# Refining a minibinder against an eL8/eL30/eS12/Gadd45 domain protein

The target is a ribosomal protein eL8/eL30/eS12/Gadd45 domain-containing protein from Bacilli.

Target sequence: MNRTKALNMLGLAMRAGKLVTGEEMTLKEIRNEKAALIILASDAGKNTQKKIKDKSSYYEIPLLDAFSTDEISAAIGKPRMVIGILDQGFARKVQELILG

Starting binder sequence: SIKKKLKEYKKETKDLAKRIKKADKKEAKEIKKETIELIKAIKKAIKGNEKLDELVEMADDLIDLAEDAKDENMMLSVYTIMIQLIDEALAILQ

Predicted structure:
């Protein structure tokens, strides 16, 4: 697992325009079946965690909750607890860097 | 000069992006190799200036991304990031 490289990859995905950020926009892209991977802050409140995890399960979209709000926010340059990766290539790379 | 090199590399990046859109599978592999070499050239041009250290790290991550790219959409993302990297470097070097 390479946490630093995965966070850097989120930054590249942001630069390429392949992320949605924030709870509402991420939920929208989950429902539209455009999200390839969900990144959920490990320190998000229980209500946020449940809401996002329920949608991840319902729509069968992979979810990673390995990063804190601070780590996610630093990687993408804005304060966010929830982001969605819209591109399968970036999604696969992030999963590989975390899961091995 | 570094600025002149970076402006040339930006033009080359745009040309590679045009070529990949029209490439067959064999041509795409060659364009990918050229892309990786160009990212390495950009890295070399900006290396050694402490103000650009974060961009050097970004170039390394971008090489990894390009090496793993499996389709045209990922390569187009690589070119988008390359152009932003060059523009950020030029802005700092002003």
């Amino acid at each position: 697992m390479n946490r630093t490289k995965a966070l850097n990859m989120l930054g590249l995905a942001m630069r390429a325009g392949k992320l949605v950020t924030g709870e509402e926009m991420t939920l929208k892209e989950i429902r539209n079946e455009k999200a390839a991977l969900i990144i959920l802050a490990s320190d998000a409140g229980k209500n946020t965690q449940k809401k996002i995890k329920d949608k991840s399960s319902y729509y069968e979209i992979p979810l990673l909750d390995a990063f804190s709000t601070d780590e996610i926010s630093a990687a993408i340059g804005k304060p966010r607890m929830v982001i969605g990766i819209l591109d399968q290539g970036f999604a696969r790379k992030v999963q590989e860097l975390i899961l091995g | 000069s570094i600025k002149k090199k970076l402006k040339e590399y930006k033009k080359e990046t745009k040309d590679l992006a045009k070529r990949i859109k029209k490439a067959d599978k064999k041509e795409a592999k060659e364009i990918k190799k050229e892309t990786i070499e160009l990212i390495k050239a950009i890295k070399k041009a900006i290396k050694g200036n402490e103000k650009l250290d974060e961009l050097v790290e970004m170039a390394d991550d971008l090489i990894d991304l390009a090496e793993d790219a499996k389709d045209e959409n990922m390569m187009l993302s690589v070119y988008t990031i390359m152009i932003q990297l060059i523009d950020e470097a030029l802005a700092i070097l002003q």

All structures and binding effects here are computed predictions, not experimental findings.

## Round 1: Positions 61 and 74

Mutating the binder's aspartate 61 to asparagine and methionine 74 to alanine seems to hurt predicted binding. Asp61, in helix 3, forms a salt bridge with target Lys5 and a hydrogen bond with target Asn8, whereas neutral asparagine only rests against Asn8. In helix 4, alanine loses methionine's packing against target Gly89 and Phe90. Either loss could be responsible, and the starting design is retained.

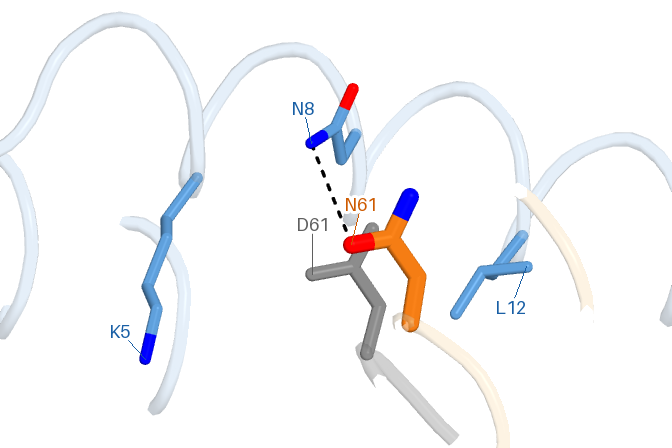
Aspartate 61 to asparagine, with the old side chain in gray, the new one in orange, and target Lys5, Asn8 and Leu12 in blue. Dashes in these pictures mark polar contacts in a single prediction; a bond that most other predictions lack is treated as absent in the text.

## Round 2: Position 61

The predicted effect of mutating aspartate 61 to glycine is unfavorable for binding. Without a side chain, the position gives up its bonds to target Lys5 and Asn8 and merely grazes Met9 and Leu12. This single mutation suggests that the carboxylate matters, although glycine may also destabilize the helix. Asp61 stays.

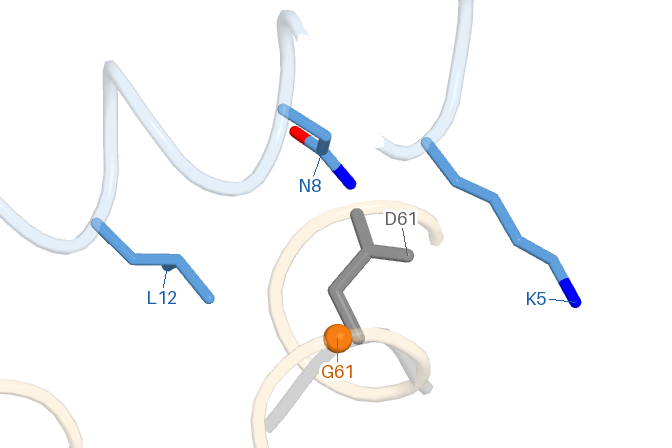
Aspartate 61 to glycine, with target Lys5, Asn8 and Leu12.

## Round 3: Position 80

If threonine 80 is mutated to phenylalanine, the prediction is essentially no change in binding. Thr80, in helix 4, only brushes target Arg15 and Ala16. The larger ring settles against Ala16, but binder Gln84 stops packing against target Arg15, so gain and loss may cancel. The mutation is not kept.

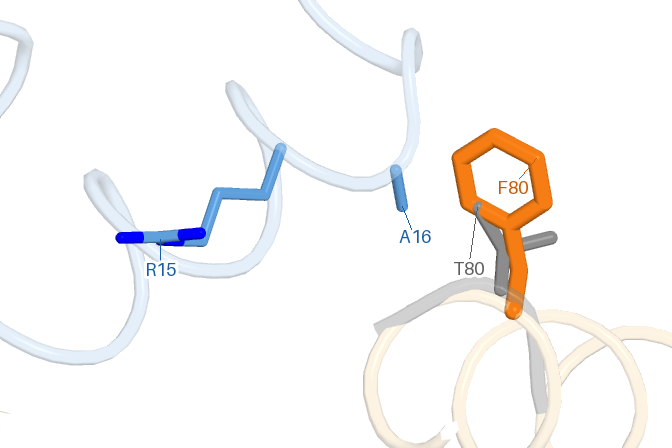
Threonine 80 to phenylalanine, with target Arg15 and Ala16.

## Round 4: Positions 61 and 88

Mutating aspartate 61 to tyrosine and glutamate 88 to glutamine leaves the binder's predicted hold far looser than in the best design so far. The original acids form salt bridges, Asp61 with target Lys5 and Glu88, in helix 4, with target Arg15. Neither replacement can be placed reliably, so the new contacts are unknown. Removing both charges is a plausible cause, and the pair is discarded.

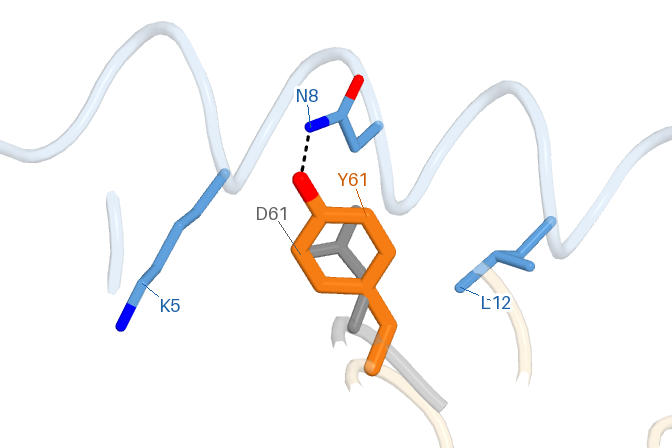
Aspartate 61 to tyrosine, with target Lys5, Asn8 and Leu12.

## Round 5: Positions 68 and 81

Mutating aspartate 68 to tryptophan and isoleucine 81 to asparagine appears to harm predicted binding greatly. In helix 3, Trp68 trades a salt bridge with target Lys93 for packing along Gly89, Arg92, Lys93 and Glu96, plus a hydrogen bond to Glu96. In helix 4, Ile81 lies against target Leu12 and Ala16, while asparagine keeps only Leu12 and bonds to its backbone.

Placing a polar amide on a hydrophobic patch may be costly, as may losing the salt bridge, but the two effects cannot be separated. Neither mutation is kept.

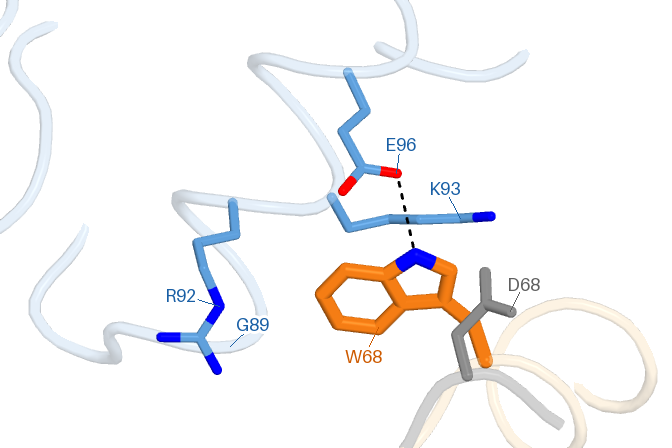
Aspartate 68 to tryptophan, with target Gly89, Arg92, Lys93 and Glu96.

## Round 6: Positions 61 and 62

For aspartate 61 to serine together with leucine 62 to aspartate, the computed effect on binding is unfavorable. Serine loses the bonds to target Lys5 and Asn8. Its helix 3 neighbor, which as leucine scarcely reaches target Leu12, now forms a salt bridge with target Arg15. That bridge apparently cannot offset the losses, which include the packing of binder Met58 on target Leu12 and of binder Met74 on target Phe90. Both mutations are dropped.

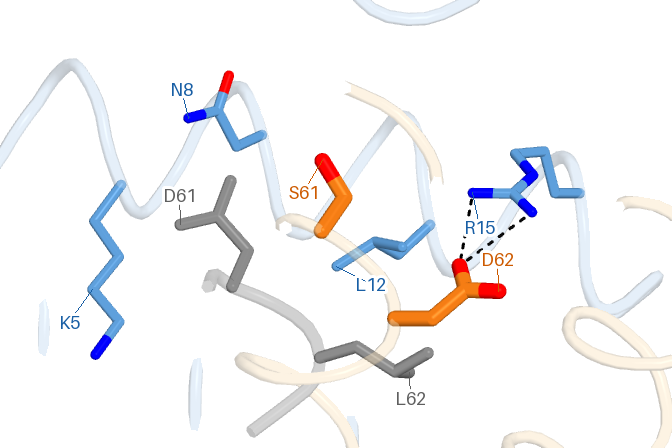
Aspartate 61 to serine and leucine 62 to aspartate, with target Lys5, Asn8, Leu12 and Arg15.

## Round 7: Positions 62 and 84

If leucine 62 is mutated to serine and glutamine 84 to phenylalanine, binding is expected to be severely impaired. Position 62 remains at the margin of the interface. Phe84, in helix 4, still lies against target Arg15 but cannot make glutamine's hydrogen bond to its backbone. Binder Glu88 also loses its salt bridge to that arginine, and binder Leu65 leaves target Met9.

Disruption around the arginine may explain the result, though serine could also weaken the binder's own packing. The starting design remains the best so far.

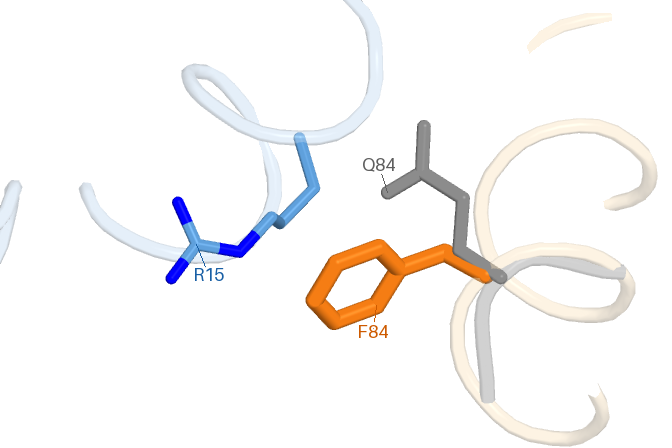
Glutamine 84 to phenylalanine, with target Arg15.

## Round 8: Positions 64 and 88

Mutating aspartate 64 to asparagine and glutamate 88 to methionine loosens the modelled hold on the target. Position 64, in helix 3, loses its salt bridge with target Lys5 and only skims Lys93. Met88 rests against target Arg15 but cannot pair with its charge. As in round 4, neutralizing acids that face basic residues seems costly, though the share of each is unknown. Neither mutation is carried forward.

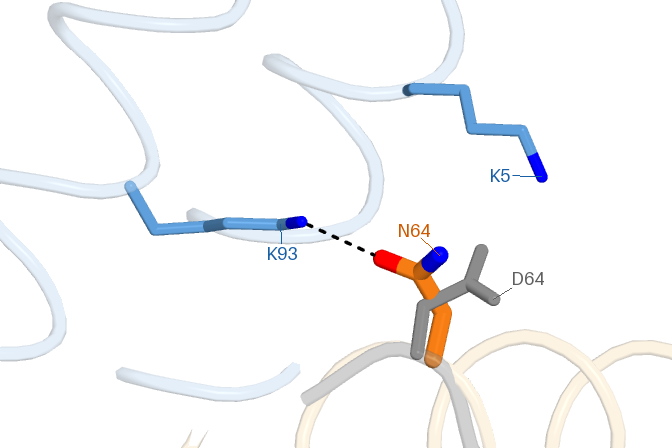
Aspartate 64 to asparagine, with target Lys5 and Lys93.

## Round 9: Positions 70 and 80

Mutating lysine 70 to arginine and threonine 80 to lysine seems to help predicted binding. Lys70, in a loop, hardly meets target Arg92, whereas arginine packs against it. Their like charges are close, but flat guanidinium groups can stack, which may make this tolerable. Lys80 turns a glancing contact into packing against target Ala16, presumably through its hydrocarbon stem.

Phenylalanine reaches the same alanine without benefit in round 3, so that contact is an incomplete explanation, and neither mutation can be credited alone. Both enter the best design so far.

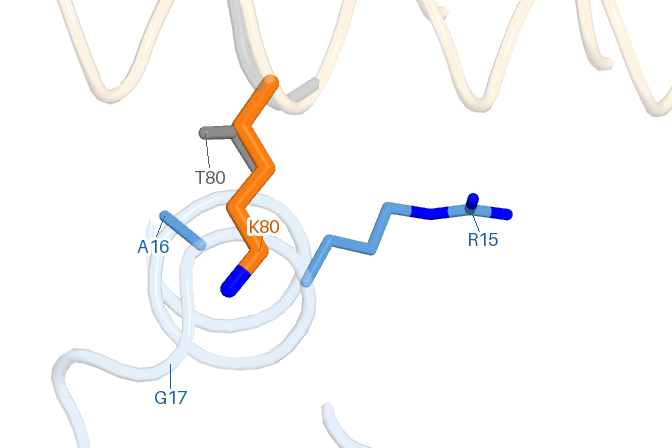
Threonine 80 to lysine, with target Arg15, Ala16 and Gly17.

## Round 10: Position 61

On this new background, the modelled effect of aspartate 61 to glycine is unfavorable for binding. The bonds to target Lys5 and Asn8 vanish as in round 2, and binder Met58 also comes away from target Leu12. The same outcome on two backgrounds strengthens the case for Asp61, which is retained.

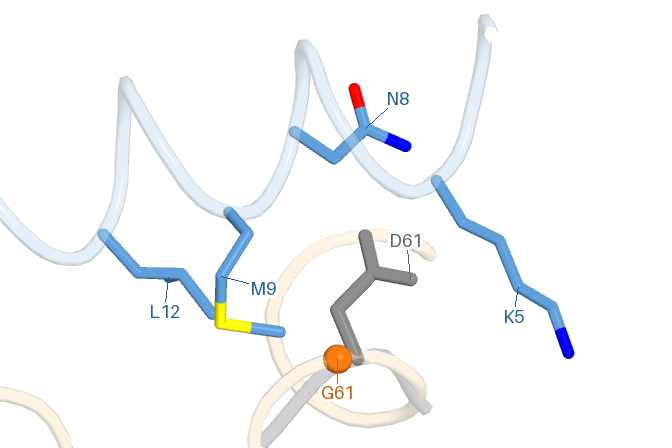
Aspartate 61 to glycine, with target Lys5, Asn8, Met9 and Leu12.

## Round 11: Position 73

If asparagine 73 is mutated to serine, binding is predicted to stay about the same. Asn73, in helix 4, makes only faint contact with target Asp87, while the serine hydroxyl forms a hydrogen bond to it. Such a bond may gain little if it merely replaces bonds to water. The design keeps Asn73.

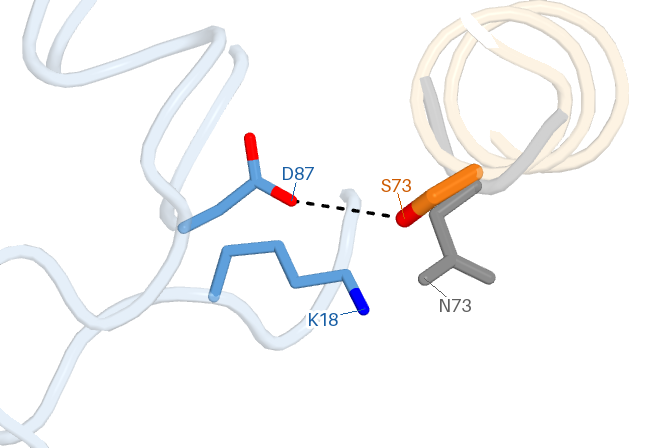
Asparagine 73 to serine, with target Lys18 and Asp87.

## Round 12: Position 58

Mutating methionine 58 to glutamate leaves the computed hold weaker than in the best design so far. Met58, in helix 3, spans target Leu12 and Arg15. Glutamate stays against Arg15 and adds a salt bridge to it, but abandons Leu12. Covering that hydrophobic side chain appears to be worth more than another charge pair, and Met58 stays.

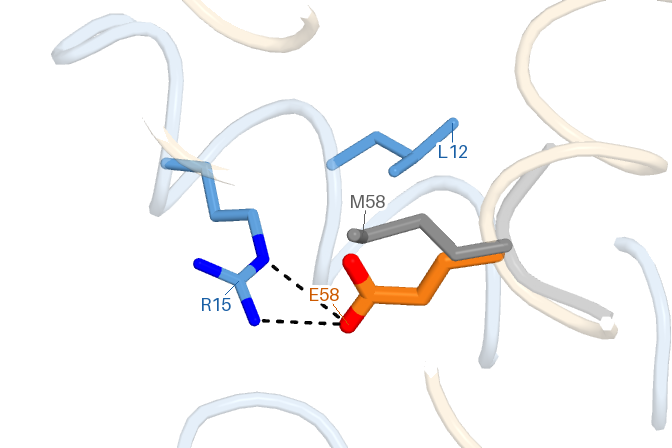
Methionine 58 to glutamate, with target Leu12 and Arg15.

## Round 13: Position 74

Mutating methionine 74 to threonine appears to strengthen predicted binding. Threonine gives up methionine's contact with target Phe90, stays against Gly89 and adds a hydrogen bond to Asp87. Its hydroxyl and methyl groups may suit this partly polar spot, where the alanine of round 1 makes no lasting contact.

Elsewhere, binder Gln84 gains a further hydrogen bond to target Arg15, while binder Asp61 stops packing on target Asn8 and binder Asp64 loses its bridge to target Lys5. The benefit may therefore not be purely local. Thr74 joins Arg70 and Lys80 in the best design so far.

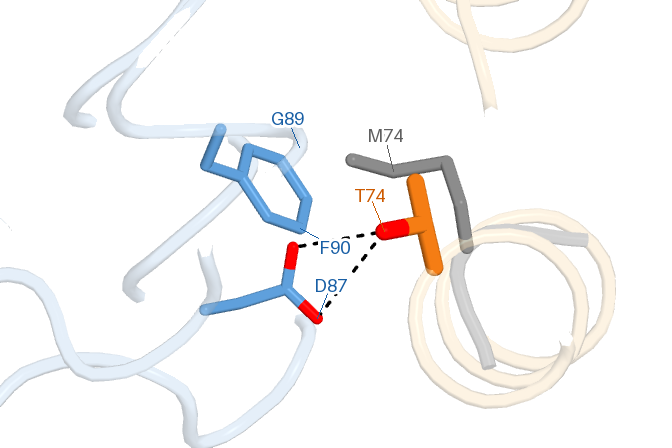
Methionine 74 to threonine, with target Asp87, Gly89 and Phe90.

## Round 14: Position 65

The expected effect of leucine 65 to phenylalanine is unfavorable for binding. Leu65, in helix 3, sits against target Met9 and Phe90, and the ring extends this contact to Gly89 and Lys93. However, binder Thr74 loses its hydrogen bond to target Asp87, and binder Asp68 no longer packs against target Lys93. The added bulk probably disturbs these neighbors, and Leu65 is retained.

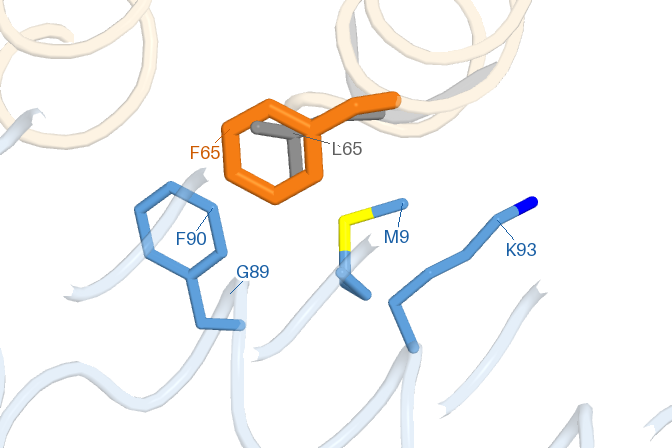
Leucine 65 to phenylalanine, with target Met9, Gly89, Phe90 and Lys93.

## Round 15: Position 69

If alanine 69 is mutated to tryptophan, the prediction is impaired binding. Ala69, in a loop, lightly touches target Arg92, and tryptophan finds no stable partner on the target. The contacts do not explain the decline. The mutation is dropped.

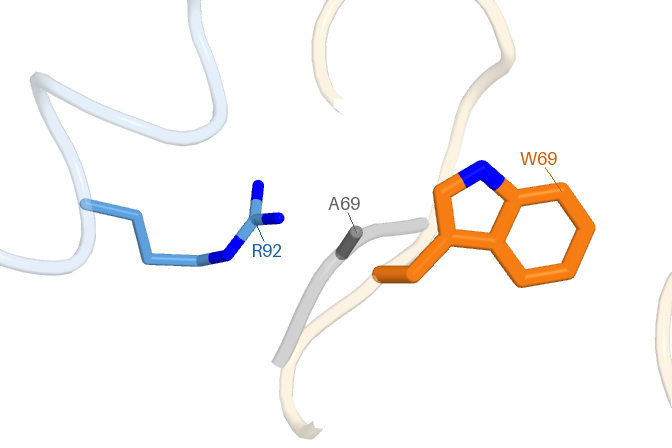
Alanine 69 to tryptophan, with target Arg92.

## Round 16: Position 49

Mutating asparagine 49 to aspartate leaves the predicted hold about as it was. This loop position has no persistent contact with the target in either form, so the added charge is probably too remote to matter. Asn49 stays.

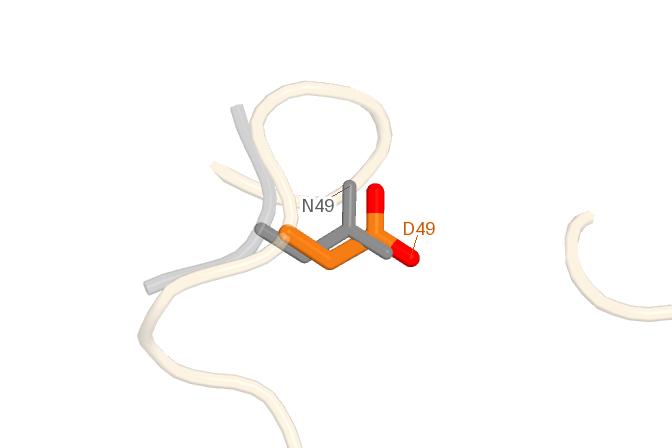
Asparagine 49 to aspartate, with no target residue near enough to be shown.

## The final design and what the target favors

The best design overall carries lysine 70 to arginine, methionine 74 to threonine and threonine 80 to lysine. It is predicted to bind far better than the starting design, and its interface is modelled with confidence.

Final binder sequence: SIKKKLKEYKKETKDLAKRIKKADKKEAKEIKKETIELIKAIKKAIKGNEKLDELVEMADDLIDLAEDARDENTMLSVYKIMIQLIDEALAILQ

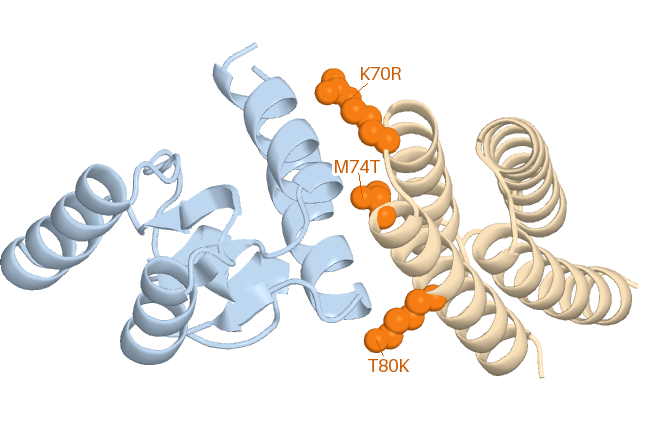
The final complex, with the target in pale blue, the binder in pale orange and the side chains that differ from the start as orange spheres.

The predictions favor a hydrophobic center on binder helices 3 and 4. Met58 and Ile81 cover target Leu12, Ile81 and Lys80 meet target Ala16, and Leu65 lies against target Met9 and Phe90, with binder Ser77 also on that ring.

Around this center, they favor acids and hydrogen-bonding side chains. Binder Asp61, which engages target Lys5 and Asn8, has the strongest support. Binder Gln84 and Glu88 hold target Arg15, and binder Asp64 and Asp68 end up paired with target Lys93, although these positions are tested only in double mutations. Threonine is preferred to methionine at binder position 74, beside target Asp87 and Gly89, and binder Arg70 and Lys80 are favored as a pair.

The predictions argue against removing the interface acids, putting polar side chains at binder positions 58 or, less certainly, 81, and adding aromatic bulk at 65 or 69. In these models, an extra contact does not by itself improve binding, so each must be weighed against the interactions it displaces.